User: The target is a DUF3219 domain-containing protein from Paenibacillus: MTHSDTPVLIRLGDLEIQATQYEDKLFSPSGNSSEPERKWISFDFVITGGQEYHDVTTLLYHPTVEVQVPDRQLQFQAAVHNYFTSVPRLEKDSDTVDVHLELIETIPSNG

The starting nanobody, numbered sequentially along its chain, is: DVQLQESGGGLVQAGGSLRLSCAASGSSLSDYNVGWWRQAPGKEREFVARIFNNGLILLADSVKGRFTISIDSAENTLALQMNRLKPEDTAVYYCFANDFYDYWGQGTQVTVSS

Backbone model:
């Protein structure tokens, strides 16, 4: 089984991300098969430079974000389920930050 | 399922402090990504602070060094300690929790006078 060796393009709102270790699946809310399954994606990417770091952290200011994964023909609104970084902040413009992000499809009250 | 109720809002003078609390019922807050957003009249709702379910904390730049977010597991409450308040912090503050569904509280008014 070969996953994530080739980068996957992910769009999060206006941001384009080249992701690795990409995985998606349908996730069922606990216990009741009558509830709709939710899309879930998990992936890693690298942030280089202070502007990209700012853009990603500003994205996390939103409770939800539109996700597009063109190679998988996925488009959905999602909330951040998990967010990990290798450092808490960028110290130099040449620094890189490894990021792990997991997003789960949501049904917004206004959507 | 979780239900959220904010409290602790009110009127305070600039430079003062307030502590907001969000009581959760139905589920443990430790199972959710949680946070605080705020909305001033005529403006869009904006991010204040959040705790991801792995414990990582993110604060808006405008509140770093002044606000602290925390969860009290024993009381199942989410707190926002607001210090050195400014008039621009005036807003309705909403508690948020999310897992497969978005849950919002009703909001609590914070008014900071000059």
């Amino acid at each position: 089984m070969t996953h994530s060796d080739t980068p996957v393009l992910i769009r999060l709102g206006d941001l384009e991300i080249q992701a690795t270790q990409y995985e998606d699946k349908l996730f069922s809310p606990s216990g009741n098969s009558s509830e709709p399954e939710r899309k879930w994606i998990s992936f890693d990417f690298v942030i280089t430079g202070g502007q990209e770091y700012h853009d990603v952290t500003t994205l996390l200011y939103h409770p939800t974000v539109e996700v597009q994964v063109p190679d998988r023909q996925l488009q959905f609104q999602a909330a951040v389920h998990n967010y990990f970084t290798s450092v808490p902040r960028l110290e130099k413009d040449s620094d890189t930050v490894d990021v792990h992000l997991e997003l789960i499809e949501t049904i917004p009250s206004n959507g | 399922d979780v239900q959220l109720q904010e409290s602790g809002g009110g009127l305070v003078q600039a430079g003062g402090s307030l502590r907001l609390s969000c009581a959760a019922s139905g589920s443990s807050l430790s199972d959710y990504n949680v946070g605080w957003w705020r909305q001033a009249p005529g403006k869009e709702r904006e991010f204040v602070a959040r705790i991801f379910n792995n414990g990582l904390i993110l604060l808006a730049d405008s509140v770093k060094g002044r606000f602290t977010i925390s969860i009290d597991s024993a009381e199942n409450t989410l707190a926002l300690q607001m210090n050195r308040l400014k008039p621009e912090d005036t807003a309705v503050y909403y508690c948020f929790a999310n897992d497969f569904y978005d849950y919002w509280g009703q909001g609590t008014q914070v008014t900071v006078s000059s």

Model: Every structure and binding outcome here comes from prediction, not measurement.

User: Is the F96M+D102L variant a stronger binder than the starting nanobody?

Model: Yes, it is predicted to be much stronger, and it becomes the parent sequence. The starting nanobody cannot be placed reliably on the target, whereas Leu102 in CDR3 now rests against the target's Pro63, Thr64 and Thr106. Leucine plausibly suits that proline ring and the threonine methyl groups better than charged aspartate does. Met96, also in CDR3, makes no consistent contact, but neither replacement can be credited alone.

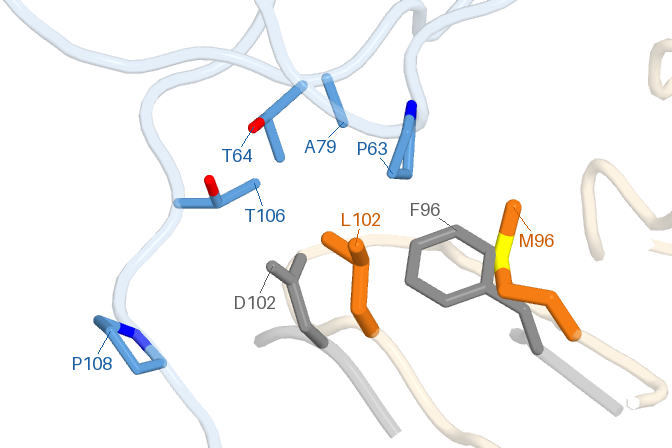
F96M+D102L, with old side chains in gray, new ones in orange, and target residues including Pro63, Thr64 and Thr106 in blue. Here and below, any dashes link polar atoms that lie close in one sampled model; the text goes by what most predictions agree on, which may be fewer bonds.

User: Does L58F improve binding?

Model: No, the prediction is a regression. Leu58 in CDR2 lies against Thr57, Leu60 and Tyr61 on a target helix. Phenylalanine trades Tyr61 for the target's Tyr83, and the binder's Asn53 loses its hydrogen bond to target Asn82. The larger ring seems to fit this helix less well.

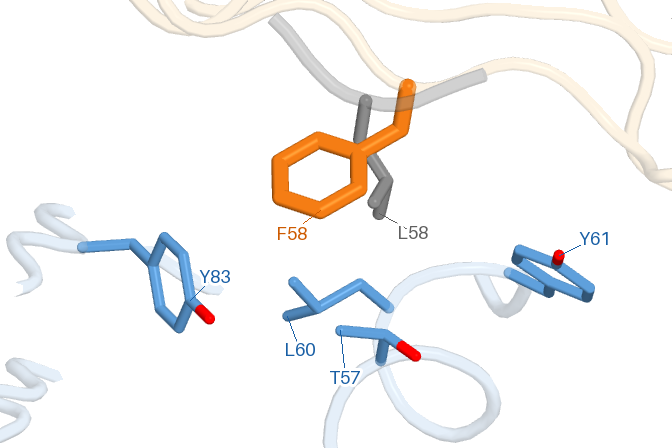
L58F with target Thr57, Leu60, Tyr61 and Tyr83.

User: How does Y101F rank against the parent sequence?

Model: Below it in predicted binding. Tyr101 in CDR3 leans on target Arg38, and phenylalanine touches both Arg38 and Glu35. Only the hydroxyl is removed, so these charged neighbors probably prefer a ring with a polar tip.

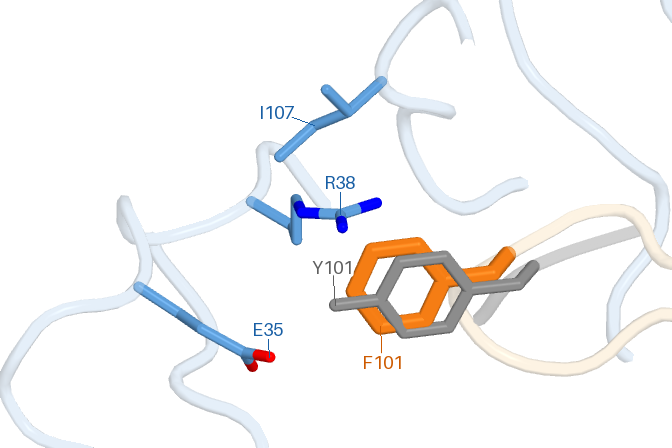
Y101F with target Glu35, Arg38 and Ile107.

User: Is the N54L variant a stronger binder than the parent sequence?

Model: Yes, it is predicted to be stronger, and it is carried forward. Asn54 in CDR2 hydrogen-bonds to the backbone of target Tyr83, while leucine instead packs against target Asn82. The binder's Tyr101 also reaches target Ser109. The added packing may outweigh a hydrogen bond that water could supply just as well.

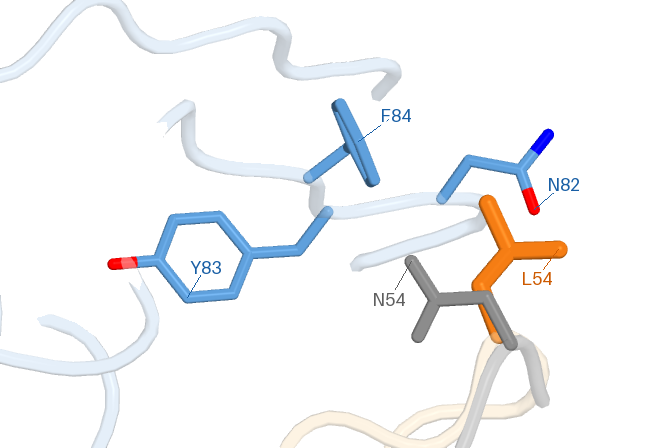
N54L with target Asn82, Tyr83 and Phe84.

User: Does V34P+F52L represent an improvement?

Model: No, modelled binding declines. Phe52 in CDR2 spans the target's Leu60, Val80 and Tyr83, but leucine reaches only Tyr83. Despite gains elsewhere, the binder's Asn33 and Asn53 lose their hydrogen bonds to the backbone of target His81. Position 34 in CDR1 has no lasting target contact either way, though proline could distort the binder's backbone. This variant does not separate the two effects.

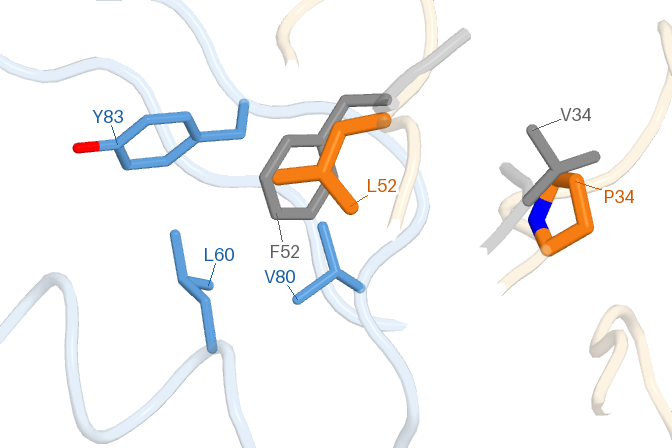
V34P+F52L with target Leu60, Val80 and Tyr83.

User: Where does F52Y stand against the parent sequence?

Model: Far below it in predicted binding. Phe52's packing against target Leu60, Val80 and Tyr83 gives way to a complex with no dependable arrangement. The added hydroxyl may lack room or a hydrogen-bond partner in this hydrophobic patch.

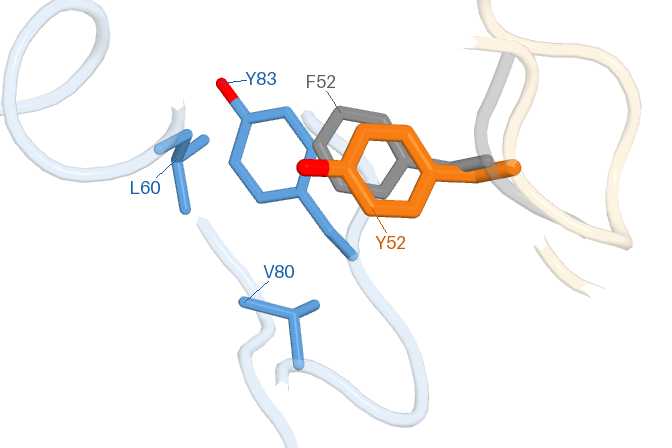
F52Y with target Leu60, Val80 and Tyr83.

User: Does D31E make a stronger binder?

Model: No, predicted binding is about equivalent, so Asp31 stays. Neither acidic side chain engages the target steadily from this CDR1 position, which may explain why length matters little. Elsewhere, binder Phe100 gains contact with target His81, while binder Tyr101 leaves target Ser109.

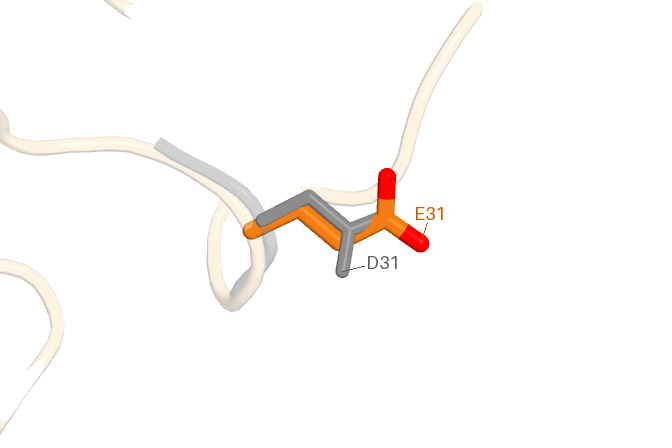
D31E, with no target residue near enough to draw.

User: Is F52I+F100L an improvement?

Model: No, it is a large predicted regression. Ile52 retains only Val80 of the target's hydrophobic patch. Phe100 in CDR3 contacts target Phe27, Pro29, Arg38 and Ile104, and its backbone hydrogen-bonds to Arg38; leucine keeps just Pro29 and Ile104. Other CDR2 contacts disappear too. Both smaller side chains probably leave surface uncovered, although their shares of the loss are unknown.

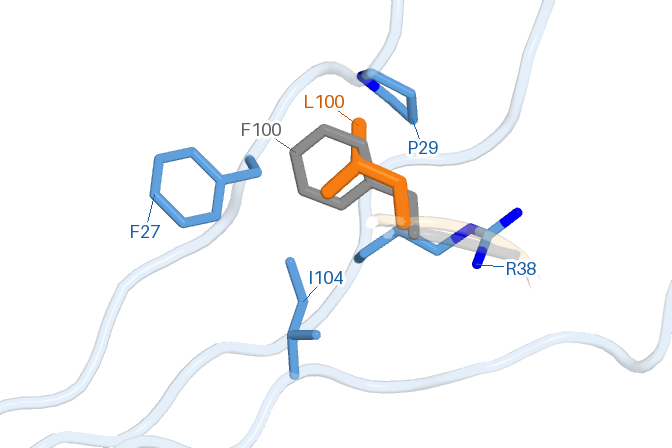
F100L with target Phe27, Pro29, Arg38 and Ile104.

User: How should F52L alone be ranked?

Model: Below the parent sequence in computed binding. Leucine again holds target Tyr83 but misses Leu60 and Val80, and the binder's Leu54 and Leu58 lose target Asn82 and Thr57, respectively. This replacement is costly even without V34P, suggesting that the patch needs the ring's shape as well as its hydrophobicity.

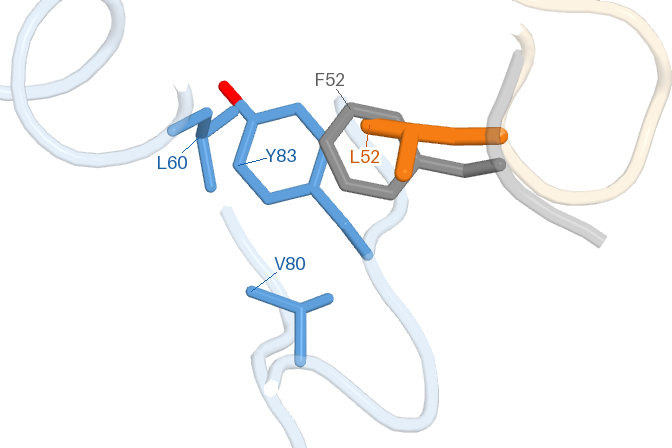
F52L with target Leu60, Val80 and Tyr83.

User: Is the L102G+Y103H variant a stronger binder?

Model: No, it is predicted to be much weaker, with no reliable placement. In the parent's CDR3, Leu102 covers target Pro63, Thr64 and Thr106, while Tyr103 only grazes target Ser109. Glycine removes a packing side chain and loosens the loop, making it the likelier cause, but histidine may contribute.

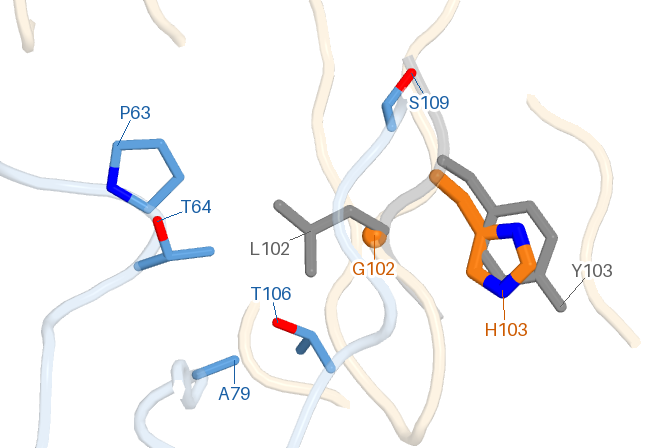
L102G+Y103H with target Pro63, Thr64, Thr106 and Ser109.

User: Does N98A improve binding?

Model: No, predicted binding is neither clearly better nor worse, and Asn98 stays. This CDR3 asparagine hydrogen-bonds to the backbone of target Val80, whereas alanine just brushes target Ala79. Hydrogen bonds around target His81 rearrange, and the backbone of binder Asp99 gains one to target Thr106, perhaps offsetting the losses.

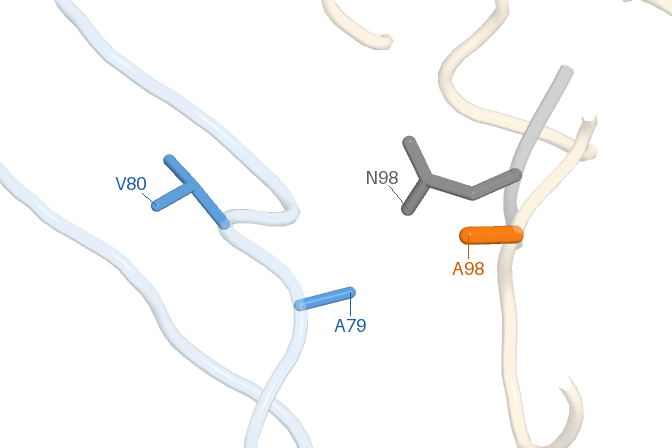
N98A with target Ala79 and Val80.

User: How does L59P rank against the parent sequence?

Model: Above it in predicted binding, so this variant becomes the parent sequence. Both leucine and proline at this CDR2 position only skim target Tyr61, so direct contact does not explain the gain. Binder Leu56 and Phe100 pick up target Pro88 and His81, respectively, while binder Tyr101 loses target Ser109. Proline may restrain the backbone in a useful shape.

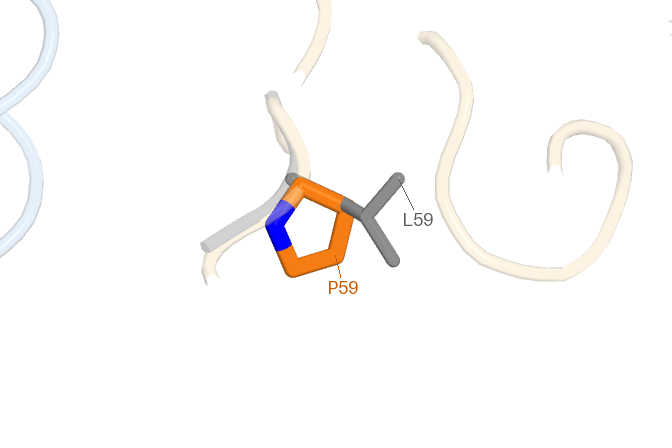
L59P, with no target residue close enough to show.

User: Does M96F+D99Q give a stronger binder?

Model: No, it is expected to be much weaker. In CDR3, Met96 lightly touches target Pro63, as Asp99 does target His81 and Ile104. Phe96 packs more fully against Pro63, and the Gln99 backbone hydrogen-bonds to target Thr106. However, binder Asn33 and Asn98 lose their bonds to the target backbone at His81 and Val80, and binder Leu56 leaves target Pro88. Together, the replacements may shift the binder into a poorer fit despite the new contacts.

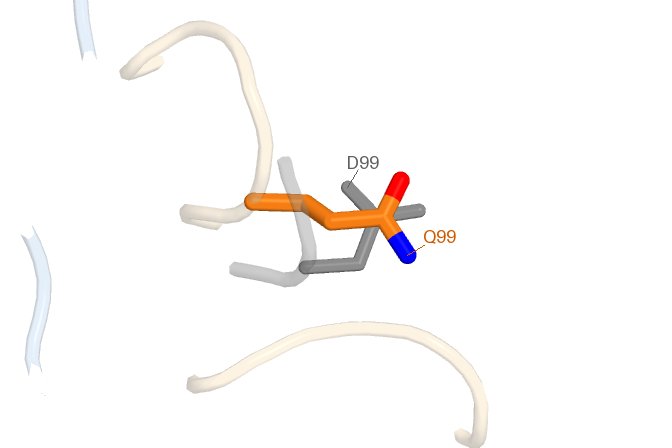
D99Q, with no target residue within drawing range.

User: Does N33L+D99I represent an improvement?

Model: No, predicted binding falls sharply, and no trustworthy pose emerges. Asn33 in CDR1 hydrogen-bonds to the backbone of target Val80 and His81, which a leucine side chain cannot do. Binder Asp99 makes only glancing contacts, but isoleucine could alter its loop, so either replacement may contribute.

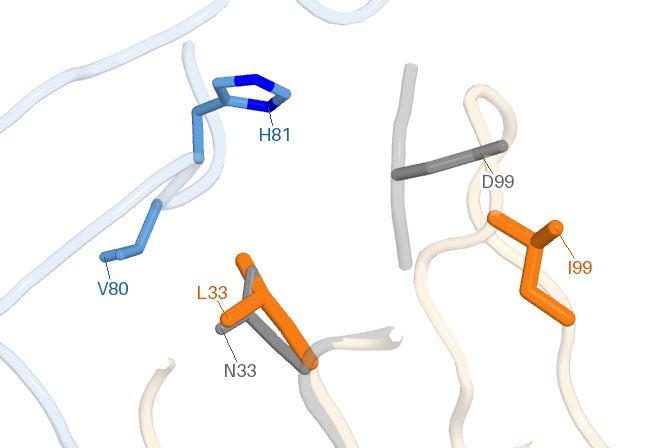
N33L+D99I laid onto the parent's pose, with target Val80 and His81.

User: Where does N33Y+P59F rank?

Model: Far below the parent sequence in predicted binding, again without a settled pose. Bulky tyrosine probably cannot reproduce Asn33's bonds to target Val80 and His81, while phenylalanine removes the favorable proline near target Tyr61. Their separate effects are unresolved.

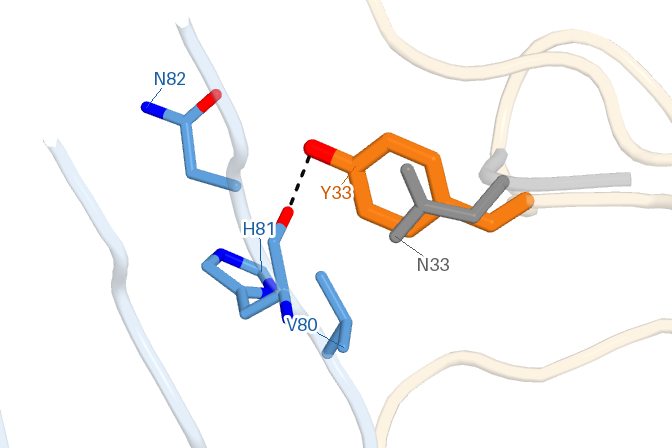
N33Y with target Val80, His81 and Asn82.

User: Is the F52V variant a stronger binder?

Model: No, it is modelled as much weaker. Where phenylalanine covers target Leu60, Val80 and Tyr83, valine scarcely reaches the latter two. Binder Leu56 also loses target Pro88, and binder Leu58 loses target Thr57 and Tyr61. Valine seems too short to keep CDR2 seated, despite new CDR3 contacts.

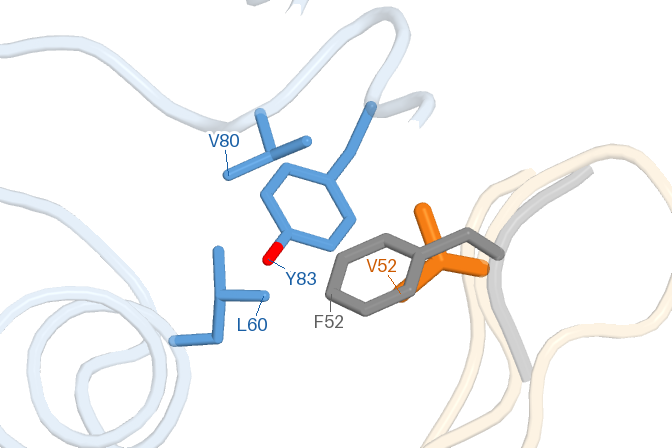
F52V with target Leu60, Val80 and Tyr83.

User: Which design is best overall?

Model: The one carrying N54L+L59P+F96M+D102L, which has a confidently modelled interface and is predicted to bind far better than the start: DVQLQESGGGLVQAGGSLRLSCAASGSSLSDYNVGWWRQAPGKEREFVARIFNLGLILPADSVKGRFTISIDSAENTLALQMNRLKPEDTAVYYCMANDFYLYWGQGTQVTVSS

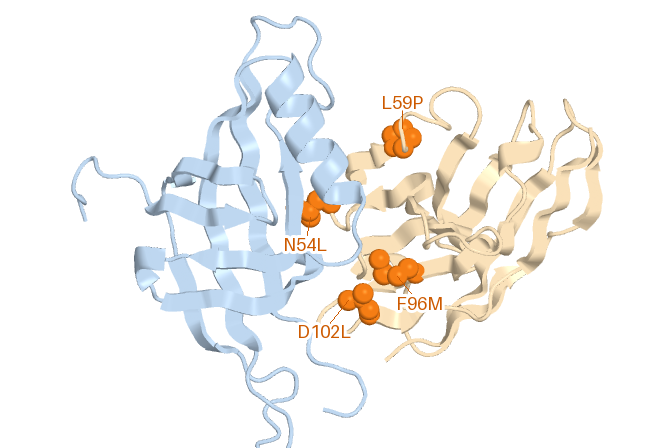
The final complex, with the target pale blue, the binder pale orange and side chains that differ from the start as orange spheres.

User: What does this target want from a binder?

Model: The predictions favor closely fitted hydrophobic side chains alongside hydrogen bonds to the target's backbone. In CDR2, phenylalanine at 52 suits the target's Leu60, Val80 and Tyr83 better than leucine, valine or tyrosine. Leucine is favored at 54, against target Asn82 and Phe84, and at 58, against the target helix, with proline at 59.

In CDR3, the favored design sets Phe100 against target Phe27, Pro29, His81 and Ile104, and Leu102 against target Pro63 and Thr64, although the evidence for both, and for Met96, comes from paired replacements. Tyr101 adds a polar-tipped ring that packs against target Arg38 and hydrogen-bonds to Glu35.

The binder's Asn33 bonds to the target backbone at Val80 and His81, so a small polar side chain looks preferable there. Binder Trp37 and Arg50, never varied, bond to the backbone from target Leu60 to His62. Binder positions 31 and 98 tolerate glutamate and alanine, respectively.

The predictions argue against shrinking Phe52 or giving it a hydroxyl, putting phenylalanine at 58, or removing Tyr101's hydroxyl. Less certainly, they disfavor shrinking Phe100 or Leu102 and replacing Asn33 or Asp99 with larger side chains.